# Minibinder variants against a Myxococcota TolB N-terminal domain-containing protein

The target is a TolB N-terminal domain-containing protein from Myxococcota, possibly just one domain of it.

Target sequence: MRRALPALAVLLLSGAAHAAPVGAPAPSVEVVIPNATGAPGIDPTLLTIAHQQVSRTLQDHPALLVVSAGAPRSAGRPRYTVQTSVEEVRWRTGRHVSVRLRLTFASGGSPVLALSGRARVDQRGGGPRAIEGEAVRGAARSCMSSFDRVALPRLRP

Starting binder: MSVDIPAEDIESITVTVDYYDKETGIDYSQTIELLLPGGDRARRLEFGMPSPDKSATVEFVFDEDNRLTEVSFSASDPNITLESIEIRRRER

The two are predicted to dock like this:
Amino acid sequence: MRRALPALAVLLLSGAAHAAPVGAPAPSVEVVIPNATGAPGIDPTLLTIAHQQVSRTLQDHPALLVVSAGAPRSAGRPRYTVQTSVEEVRWRTGRHVSVRLRLTFASGGSPVLALSGRARVDQRGGGPRAIEGEAVRGAARSCMSSFDRVALPRLRP
Amino acid sequence: MSVDIPAEDIESITVTVDYYDKETGIDYSQTIELLLPGGDRARRLEFGMPSPDKSATVEFVFDEDNRLTEVSFSASDPNITLESIEIRRRER
Repeated sequence: MRRALPALAVLLLSGAAHAAPVGAPAPSVEVVIPNATGAPGIDPTLLTIAHQQVSRTLQDHPALLVVSAGAPRSAGRPRYTVQTSVEEVRWRTGRHVSVRLRLTFASGGSPVLALSGRARVDQRGGGPRAIEGEAVRGAARSCMSSFDRVALPRLRP
Repeated sequence: MSVDIPAEDIESITVTVDYYDKETGIDYSQTIELLLPGGDRARRLEFGMPSPDKSATVEFVFDEDNRLTEVSFSASDPNITLESIEIRRRER
């Protein structure tokens, strides 16, 4: 079976080929993803985890093109800033950790949509930092779980 | 739920849905805030869960006079529940 360039070869070009027009829809919305912020006292490691989870989800979305803040604007694609905020990390020692996270989509500094998500993870044998990380990632998934149904139609031109 | 609000008076709608994922034991909640600056009529909100094939819907019913008269909730799984719906009216 001679396949000089299988579908995996397209993945090898992923660093240079952000949009793949063959077999995939072209992006219709641009997003800028600043670092996450948090309420006072929240561990910066959890902000990094939140940012990474949100960024990964948005980067993998076929309708979105992730761009830098200074990138030239594209005619025909609206651009939004997606601000991640870790609003609360609450422990109930011996029971669980709960994380609340908010995503705000803004155009020209004006908010157009907010998605909030919470996850509560029961304490288990893992270390406290691992459980907090799981809750942060869960909250991010909750924020994004309705994105296609609710956010995307409101963000498209 | 029965209501009676002109669409033009609605500033925003905020909906919170909870989901217990018994496979992982994680309790999720998500809140969606819709800003409606021009009297836009959101007829339905479809919520996806952090689990495949699970969803919920909130429907908004408007009459011929463009008044919101009913809000209803349905879900594909009994572990999905409606926590709250808040309708914020414009100040005049």

Every structure and binding effect described here is a computed prediction, not a measurement.

## Variant 1: D27L/D40E

The D27L/D40E pair is predicted to enhance affinity for the target. Binder position 27 lies in strand 2, which pairs with a target strand. Leu27 gives up the aspartate's salt bridge to target Arg120 but keeps the backbone hydrogen bond and the packing, which plausibly suits the arginine's hydrocarbon stem. In a binder loop, Glu40 loses the salt bridge that Asp40 makes with target Arg154.

Binder Ile26 gains packing on target Glu134, while a few other strand 2 contacts fade. These changes don't readily explain the gain, and neither replacement can take sole credit. This becomes the running best.

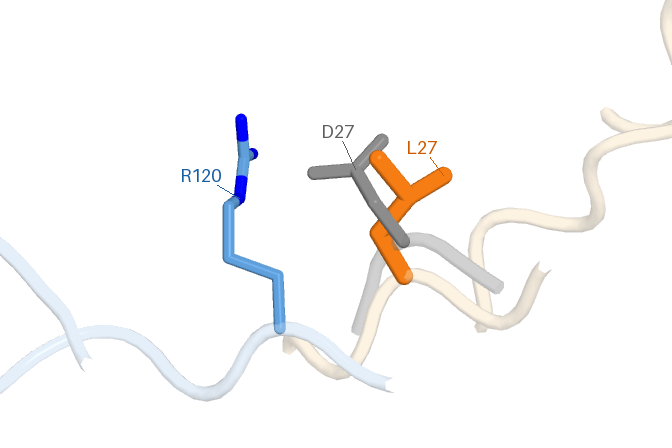
D27L beside target Arg120, with the old side chain in gray, the new one in orange and target residues in blue. These views use one predicted model apiece and draw its polar contacts as dashes; the text goes by what most predictions agree on, which may be fewer bonds.

## Variant 2: D18W/G25Y

Once D18W/G25Y is made, the modeled interaction with the target is undermined. Binder position 18, in strand 1, has no lasting target contact as either aspartate or tryptophan. Gly25, in strand 2, only grazes target Arg120, Asp122 and Arg124, whereas Tyr25 packs on Arg124. The binder also shifts on the target, so the added bulk may be costing it its original fit. Neither replacement is kept.

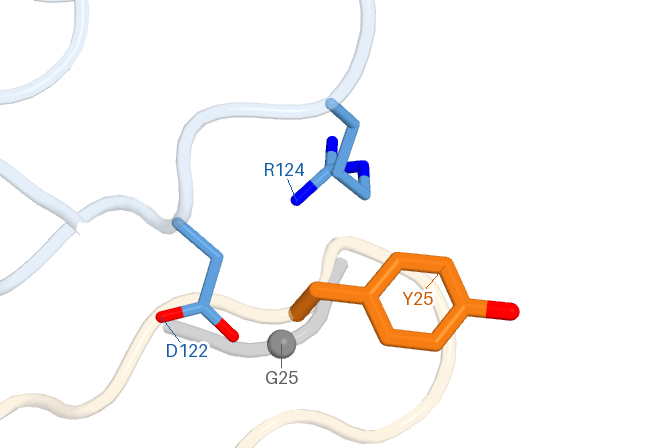
G25Y near target Asp122 and Arg124, with the old binder laid onto the new pose.

## Variant 3: L27E/M49K

For L27E/M49K, the prediction is a large regression from the running best. No reliable binding arrangement emerges, so there are no new contacts to read. Previously, binder Leu27 lies against target Arg120 and loop residue Met49 just brushes target Ser145. A lysine could be unwelcome near this arginine-rich surface, but that is only an inference. Both replacements are dropped.

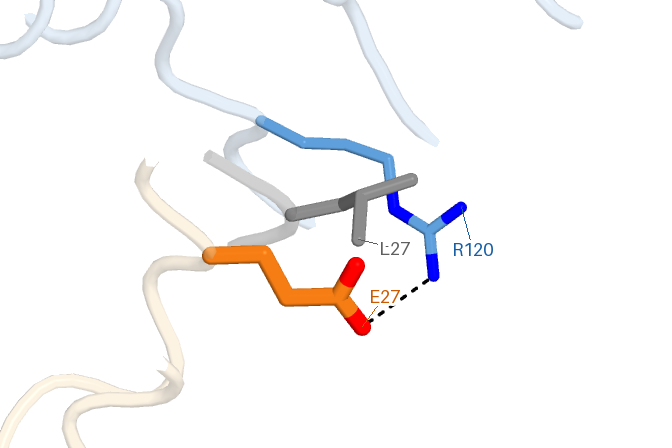
L27E, shown with target Arg120.

## Variant 4: I26Q/L27Q/P50R

Carrying I26Q/L27Q/P50R, the modeled complex appears far less stable than the running best. Binder Gln26 still packs on target Val121 but loses the isoleucine's contact with Glu134, while Gln27 keeps the leucine's contacts with target Arg120.

In the binder loop, Pro50 rests on target Arg141 and Ser145. Arg50 instead brings a positive charge close to Arg141, and binder Tyr28 loses its hydrogen bond to that same arginine. Repulsion is a likely contributor, though it isn't tested alone. The running best stands.

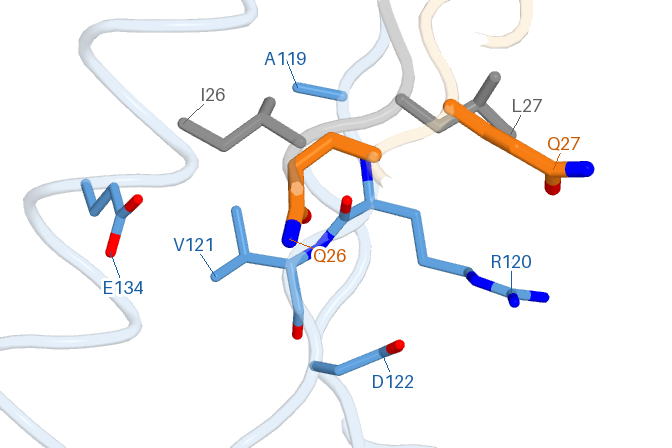
I26Q and L27Q with target Ala119, Arg120, Val121, Asp122 and Glu134.

## Variant 5: L27D/G48P

What is modeled in this case is L27D/G48P, and it appears to impair binding severely. Binder Asp27 restores the salt bridge to target Arg120. In strand 3, the backbone of Gly48 hydrogen-bonds to Ser145 and Ser146 on the target helix. Pro48 packs on both serines but loses the bond to Ser146, and binder Pro50 comes away from Ser145.

Proline has no backbone NH to donate and restricts the chain's shape, which makes it a reasonable suspect. The recovered salt bridge doesn't rescue the pair, and it is discarded.

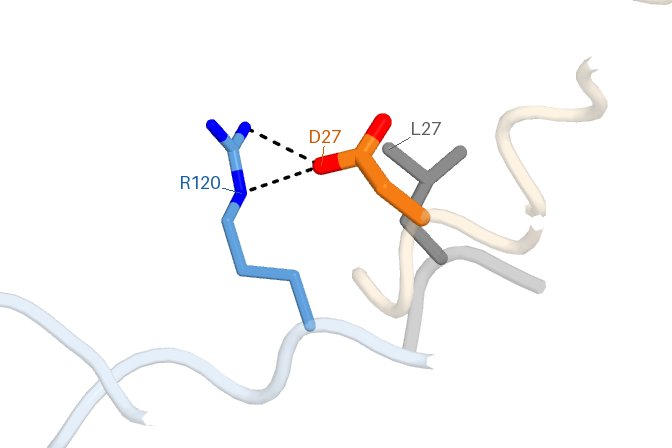
L27D next to target Arg120.

## Variant 6: L36N/M49L/S76E

What L36N/M49L/S76E does to predicted binding is weaken it sharply. Binder positions 36 and 76 make no persistent target contact before or after, and Leu49 skims target Ser145 much as Met49 does. Elsewhere, binder Thr24 loses a backbone hydrogen bond to target Arg124 and Pro50 leaves target Arg141, while other contacts form. The replaced residues' own contacts don't account for such a loss, and none is retained.

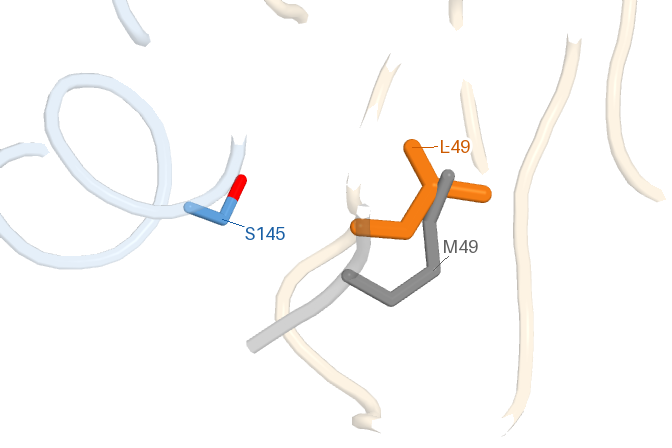
M49L alongside target Ser145.

## Variant 7: G25N/G48Y/E83T

The G25N/G48Y/E83T combination is predicted to reduce affinity greatly. Binder Asn25 stays as marginal as the glycine, and position 83 in strand 6 remains uninvolved. Tyr48 keeps the backbone bonds to target Ser145 and Ser146, and adds packing and a hydrogen bond with target Arg149.

That looks attractive locally, although binder Thr24 again loses its bond to target Arg124. The ring may be too bulky, or the other replacements may disturb the binder itself; the contacts don't settle it. The running best is unchanged.

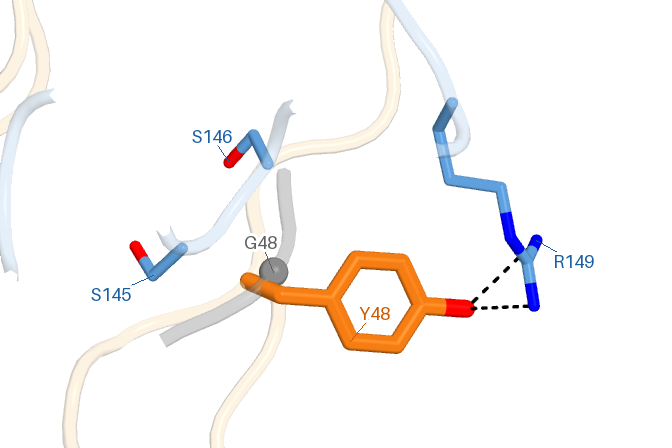
G48Y with target Ser145, Ser146 and Arg149.

## Variant 8: Q30E/F47M/P50A

Once Q30E/F47M/P50A is made, the predicted interaction is about the same as in the running best. Binder Glu30, in strand 2, hydrogen-bonds to target Ser145 and Ser146 as Gln30 does, since either side chain can accept bonds from serine hydroxyls. Met47, like Phe47, hardly reaches target Ser146 and Arg149. Ala50 keeps the proline's packing on target Arg141 but not on Ser145. With no clear gain, these are not carried forward.

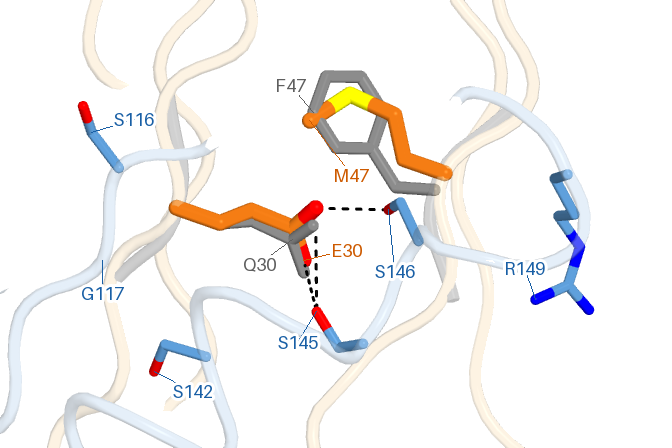
Q30E and F47M with target Ser116, Gly117, Ser142, Ser145, Ser146 and Arg149.

## Variant 9: L35F/G48V

For L35F/G48V, the prediction is an improvement on the running best. Binder Leu35, toward the end of strand 2, has no stable target contact. Phe35 packs on target Pro111, Val112 and Leu113 and forms a backbone hydrogen bond with Val112, extending the strand pairing. A broad nonpolar ring is a natural match for that hydrophobic stretch.

Binder Val48 keeps the backbone bonds to target Ser145 and Ser146 and adds packing on Ser145. Valine also favors strand geometry, which may help. Binder Ile32 regains packing on target Leu115, though Pro50 leaves target Arg141. The credit belongs to the pair, which becomes the running best.

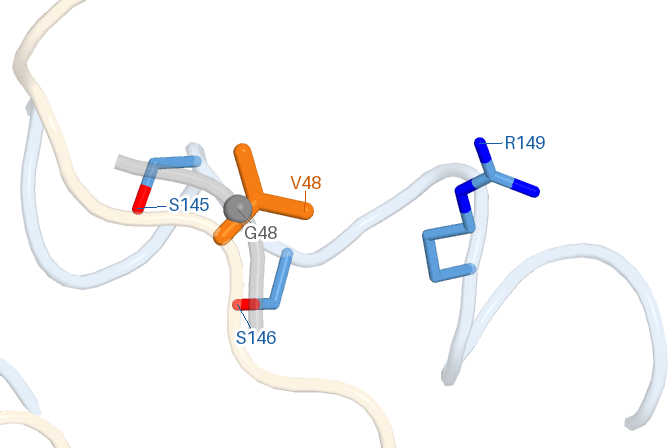
G48V with target Ser145, Ser146 and Arg149.

## Variant 10: Y28W/E33G/F35L

Carrying Y28W/E33G/F35L, the predicted complex appears much less stable than the running best. All three sit in binder strand 2. Trp28 still packs on target Ala119 and Gly138 and reaches Ser142, but without the tyrosine hydroxyl the hydrogen bond to Arg141 is gone. Gly33 keeps the backbone bond to target Ala114 while losing the packing there and the salt bridge to Arg102. Leu35 holds on only to target Pro111. Any of these losses could matter, and the set is dropped.

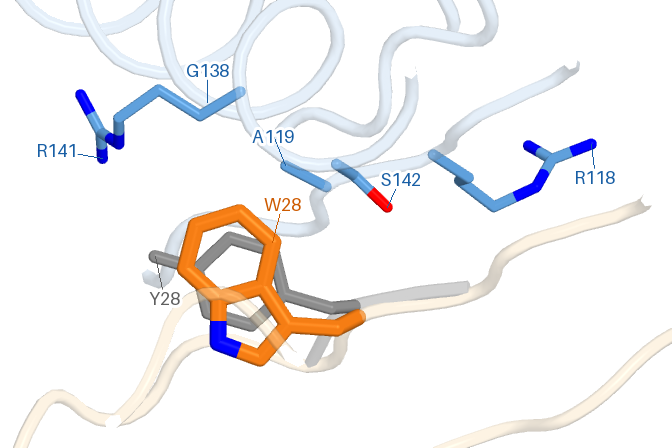
Y28W among target Arg118, Ala119, Gly138, Arg141 and Ser142.

## Variant 11: Q30E/M49S

What is modeled here is Q30E/M49S, and it appears to impair binding heavily. Binder Glu30 keeps the hydrogen bonds to target Ser145 and Ser146 but loses the glutamine's packing on Ser142. Ser49 lacks even the methionine's faint touch on target Ser145.

Q30E is part of the neutral variant 8, on an earlier background, whereas Met49 is also replaced in variants 3 and 6, both large losses. Met49 may therefore support the binder's loop in a way that target contacts don't reveal. Both replacements are left behind.

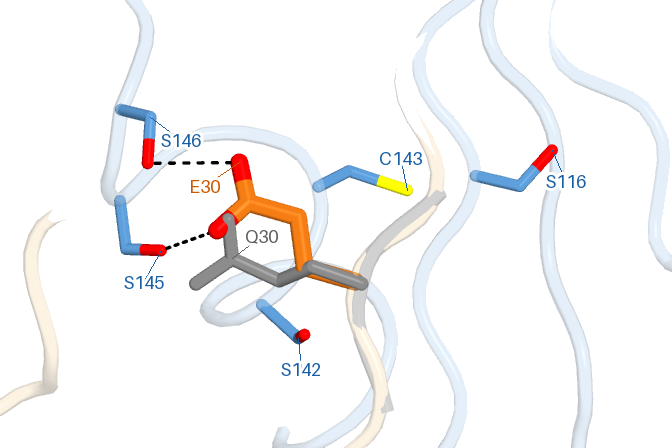
Q30E with target Ser116, Ser142, Cys143, Ser145 and Ser146.

## Variant 12: T31H/E33F

What T31H/E33F does to computed binding is weaken it markedly. Binder His31 keeps the threonine's backbone bond to target Ser116 and adds packing there. Phe33 preserves the backbone bond and packing with target Ala114 but cannot form the salt bridge to Arg102. As in variant 10, losing that charge pair accompanies a large drop, which suggests that Glu33 matters. The running best stays.

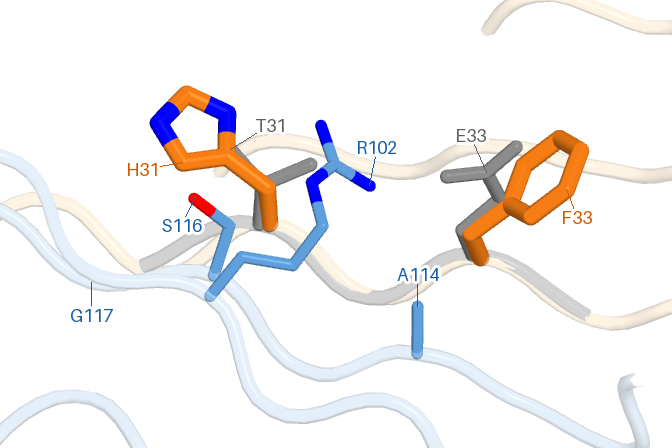
E33F and T31H with target Arg102, Ala114, Ser116 and Gly117.

## Variant 13: F35E/V48P

The F35E/V48P pair reduces predicted affinity drastically, and no dependable bound arrangement is found. Glu35 would put a charge where binder Phe35 covers target Pro111, Val112 and Leu113. Pro48 would remove a backbone NH where binder Val48 bonds to target Ser145 and Ser146, echoing variant 5. Either could plausibly do the damage, and neither is kept.

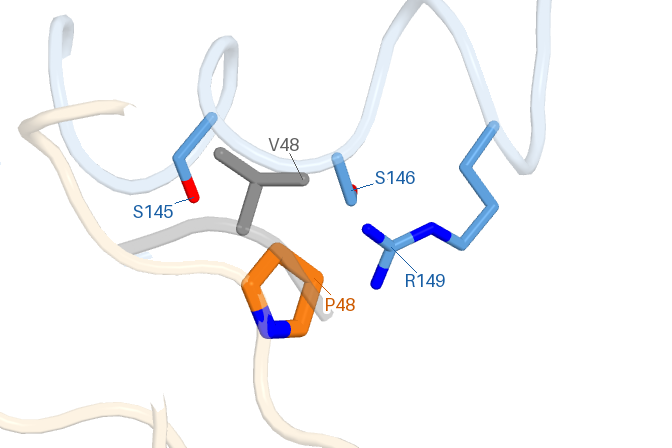
V48P, shown with target Ser145, Ser146 and Arg149.

## Variant 14: L27I/E40A/E46P

Once L27I/E40A/E46P is made, the modeled interaction is essentially preserved. Binder Ile27 meets target Arg120 just as leucine does, and position 40 has no sustained target contact either way. In strand 3, Pro46 gives up the glutamate's salt bridge to target Arg149 but packs on Arg149 and Val150, perhaps compensating. Proline thus seems tolerable at a position that engages the target through its side chain. The running best is retained.

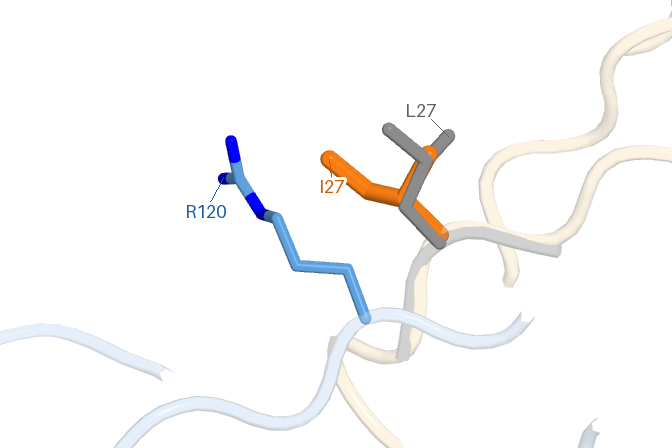
L27I against target Arg120.

## Variant 15: L27I/F35L/V48G

For L27I/F35L/V48G, the prediction is a regression from the running best. Binder Ile27 again keeps the contacts with target Arg120, while the other replacements undo variant 9. Leu35 loses the target's Pro111 to Leu113 stretch and only grazes Arg154. Gly48 retains the backbone bond to target Ser146 but lets go of Ser145. This supports the value of Phe35 and Val48 together, without separating them, and both stay in the running best.

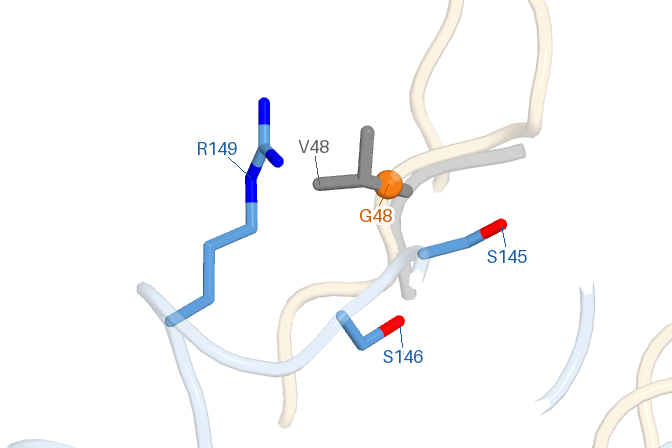
V48G with target Ser145, Ser146 and Arg149.

## Variant 16: Q30N/L36V

Carrying Q30N/L36V, the computed complex appears less stable than the running best. Binder Asn30 is a carbon shorter than glutamine, and it hydrogen-bonds to target Ser142 and Ser145 but no longer to Ser146. Position 36 has no steady target contact either way, and binder Leu45 loses its packing on target Val150. Since glutamate also reaches Ser146, side-chain length seems to count at position 30. The pair is not adopted.

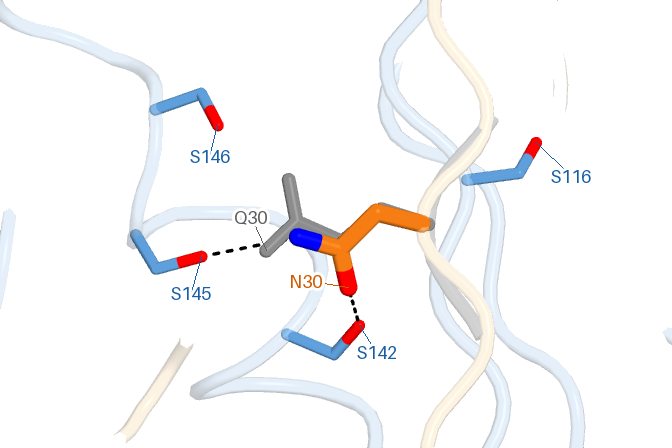
Q30N with target Ser116, Ser142, Ser145 and Ser146.

## Variant 17: S29E/G38A/S76N

What is modeled in this case is S29E/G38A/S76N, and it appears to enhance binding. Binder Glu29, in strand 2, keeps the serine's packing on target Arg118 and its backbone bonds with Arg118 and Ser142, and adds a salt bridge to Arg118. Loop positions 38 and 76 make no lasting target contact before or after. Binder Gln30 gains a hydrogen bond to the backbone of target Ser142, and Pro50 packs on target Arg141 again. The salt bridge is the likeliest explanation, though it isn't isolated. All three replacements are kept.

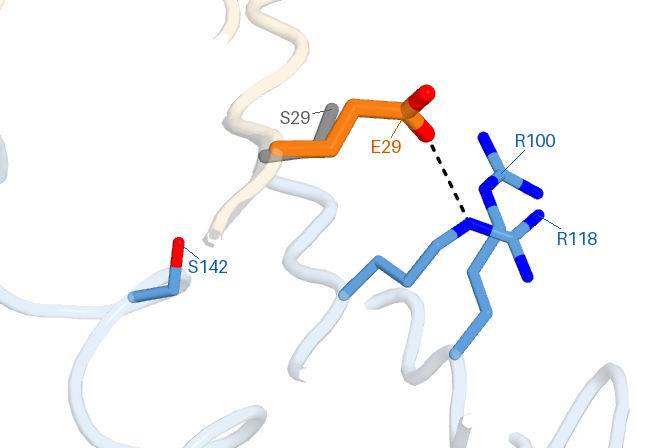
S29E with target Arg100, Arg118 and Ser142.

## The best design and what the target favors

Variant 17 is the best overall, carrying D27L/S29E/L35F/G38A/D40E/G48V/S76N. It is predicted to bind far better than the start, with a confidently modeled interface in which binder Glu40 does form a salt bridge with target Arg154.

Final binder: MSVDIPAEDIESITVTVDYYDKETGILYEQTIELFLPAGERARRLEFVMPSPDKSATVEFVFDEDNRLTEVSFSANDPNITLESIEIRRRER

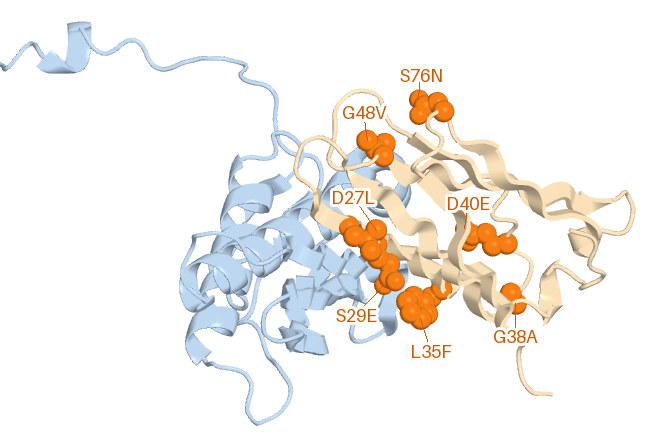
The whole final complex, with the target in pale blue, the binder in pale orange and side chains that differ from the start as orange spheres.

The predictions favor a binder strand that pairs, through positions 27, 29, 31, 33 and 35, with the target strand from Arg120 back to Val112. Along it, they favor glutamates at binder 29 and 33 facing target Arg118 and Arg102, an aliphatic residue at 27 against Arg120, and phenylalanine at 35 on the hydrophobic stretch. Binder Ile26 and Ile32 supply further nonpolar packing.

Toward the target helix, the models favor binder Tyr28 bonding to Arg141, a glutamine-length polar side chain at 30 reaching Ser145 and Ser146, and a compact valine at 48 with its backbone free to bond. Met49 seems worth keeping despite its minimal contact.

Because the replacements come in groups, the warnings are inferences. The predictions argue against proline at binder 48, positive charge at 49 or 50, a charged residue at 35, and losing the acid at 33. They also caution against adding large aromatics at 25 or 48 merely to gain contacts.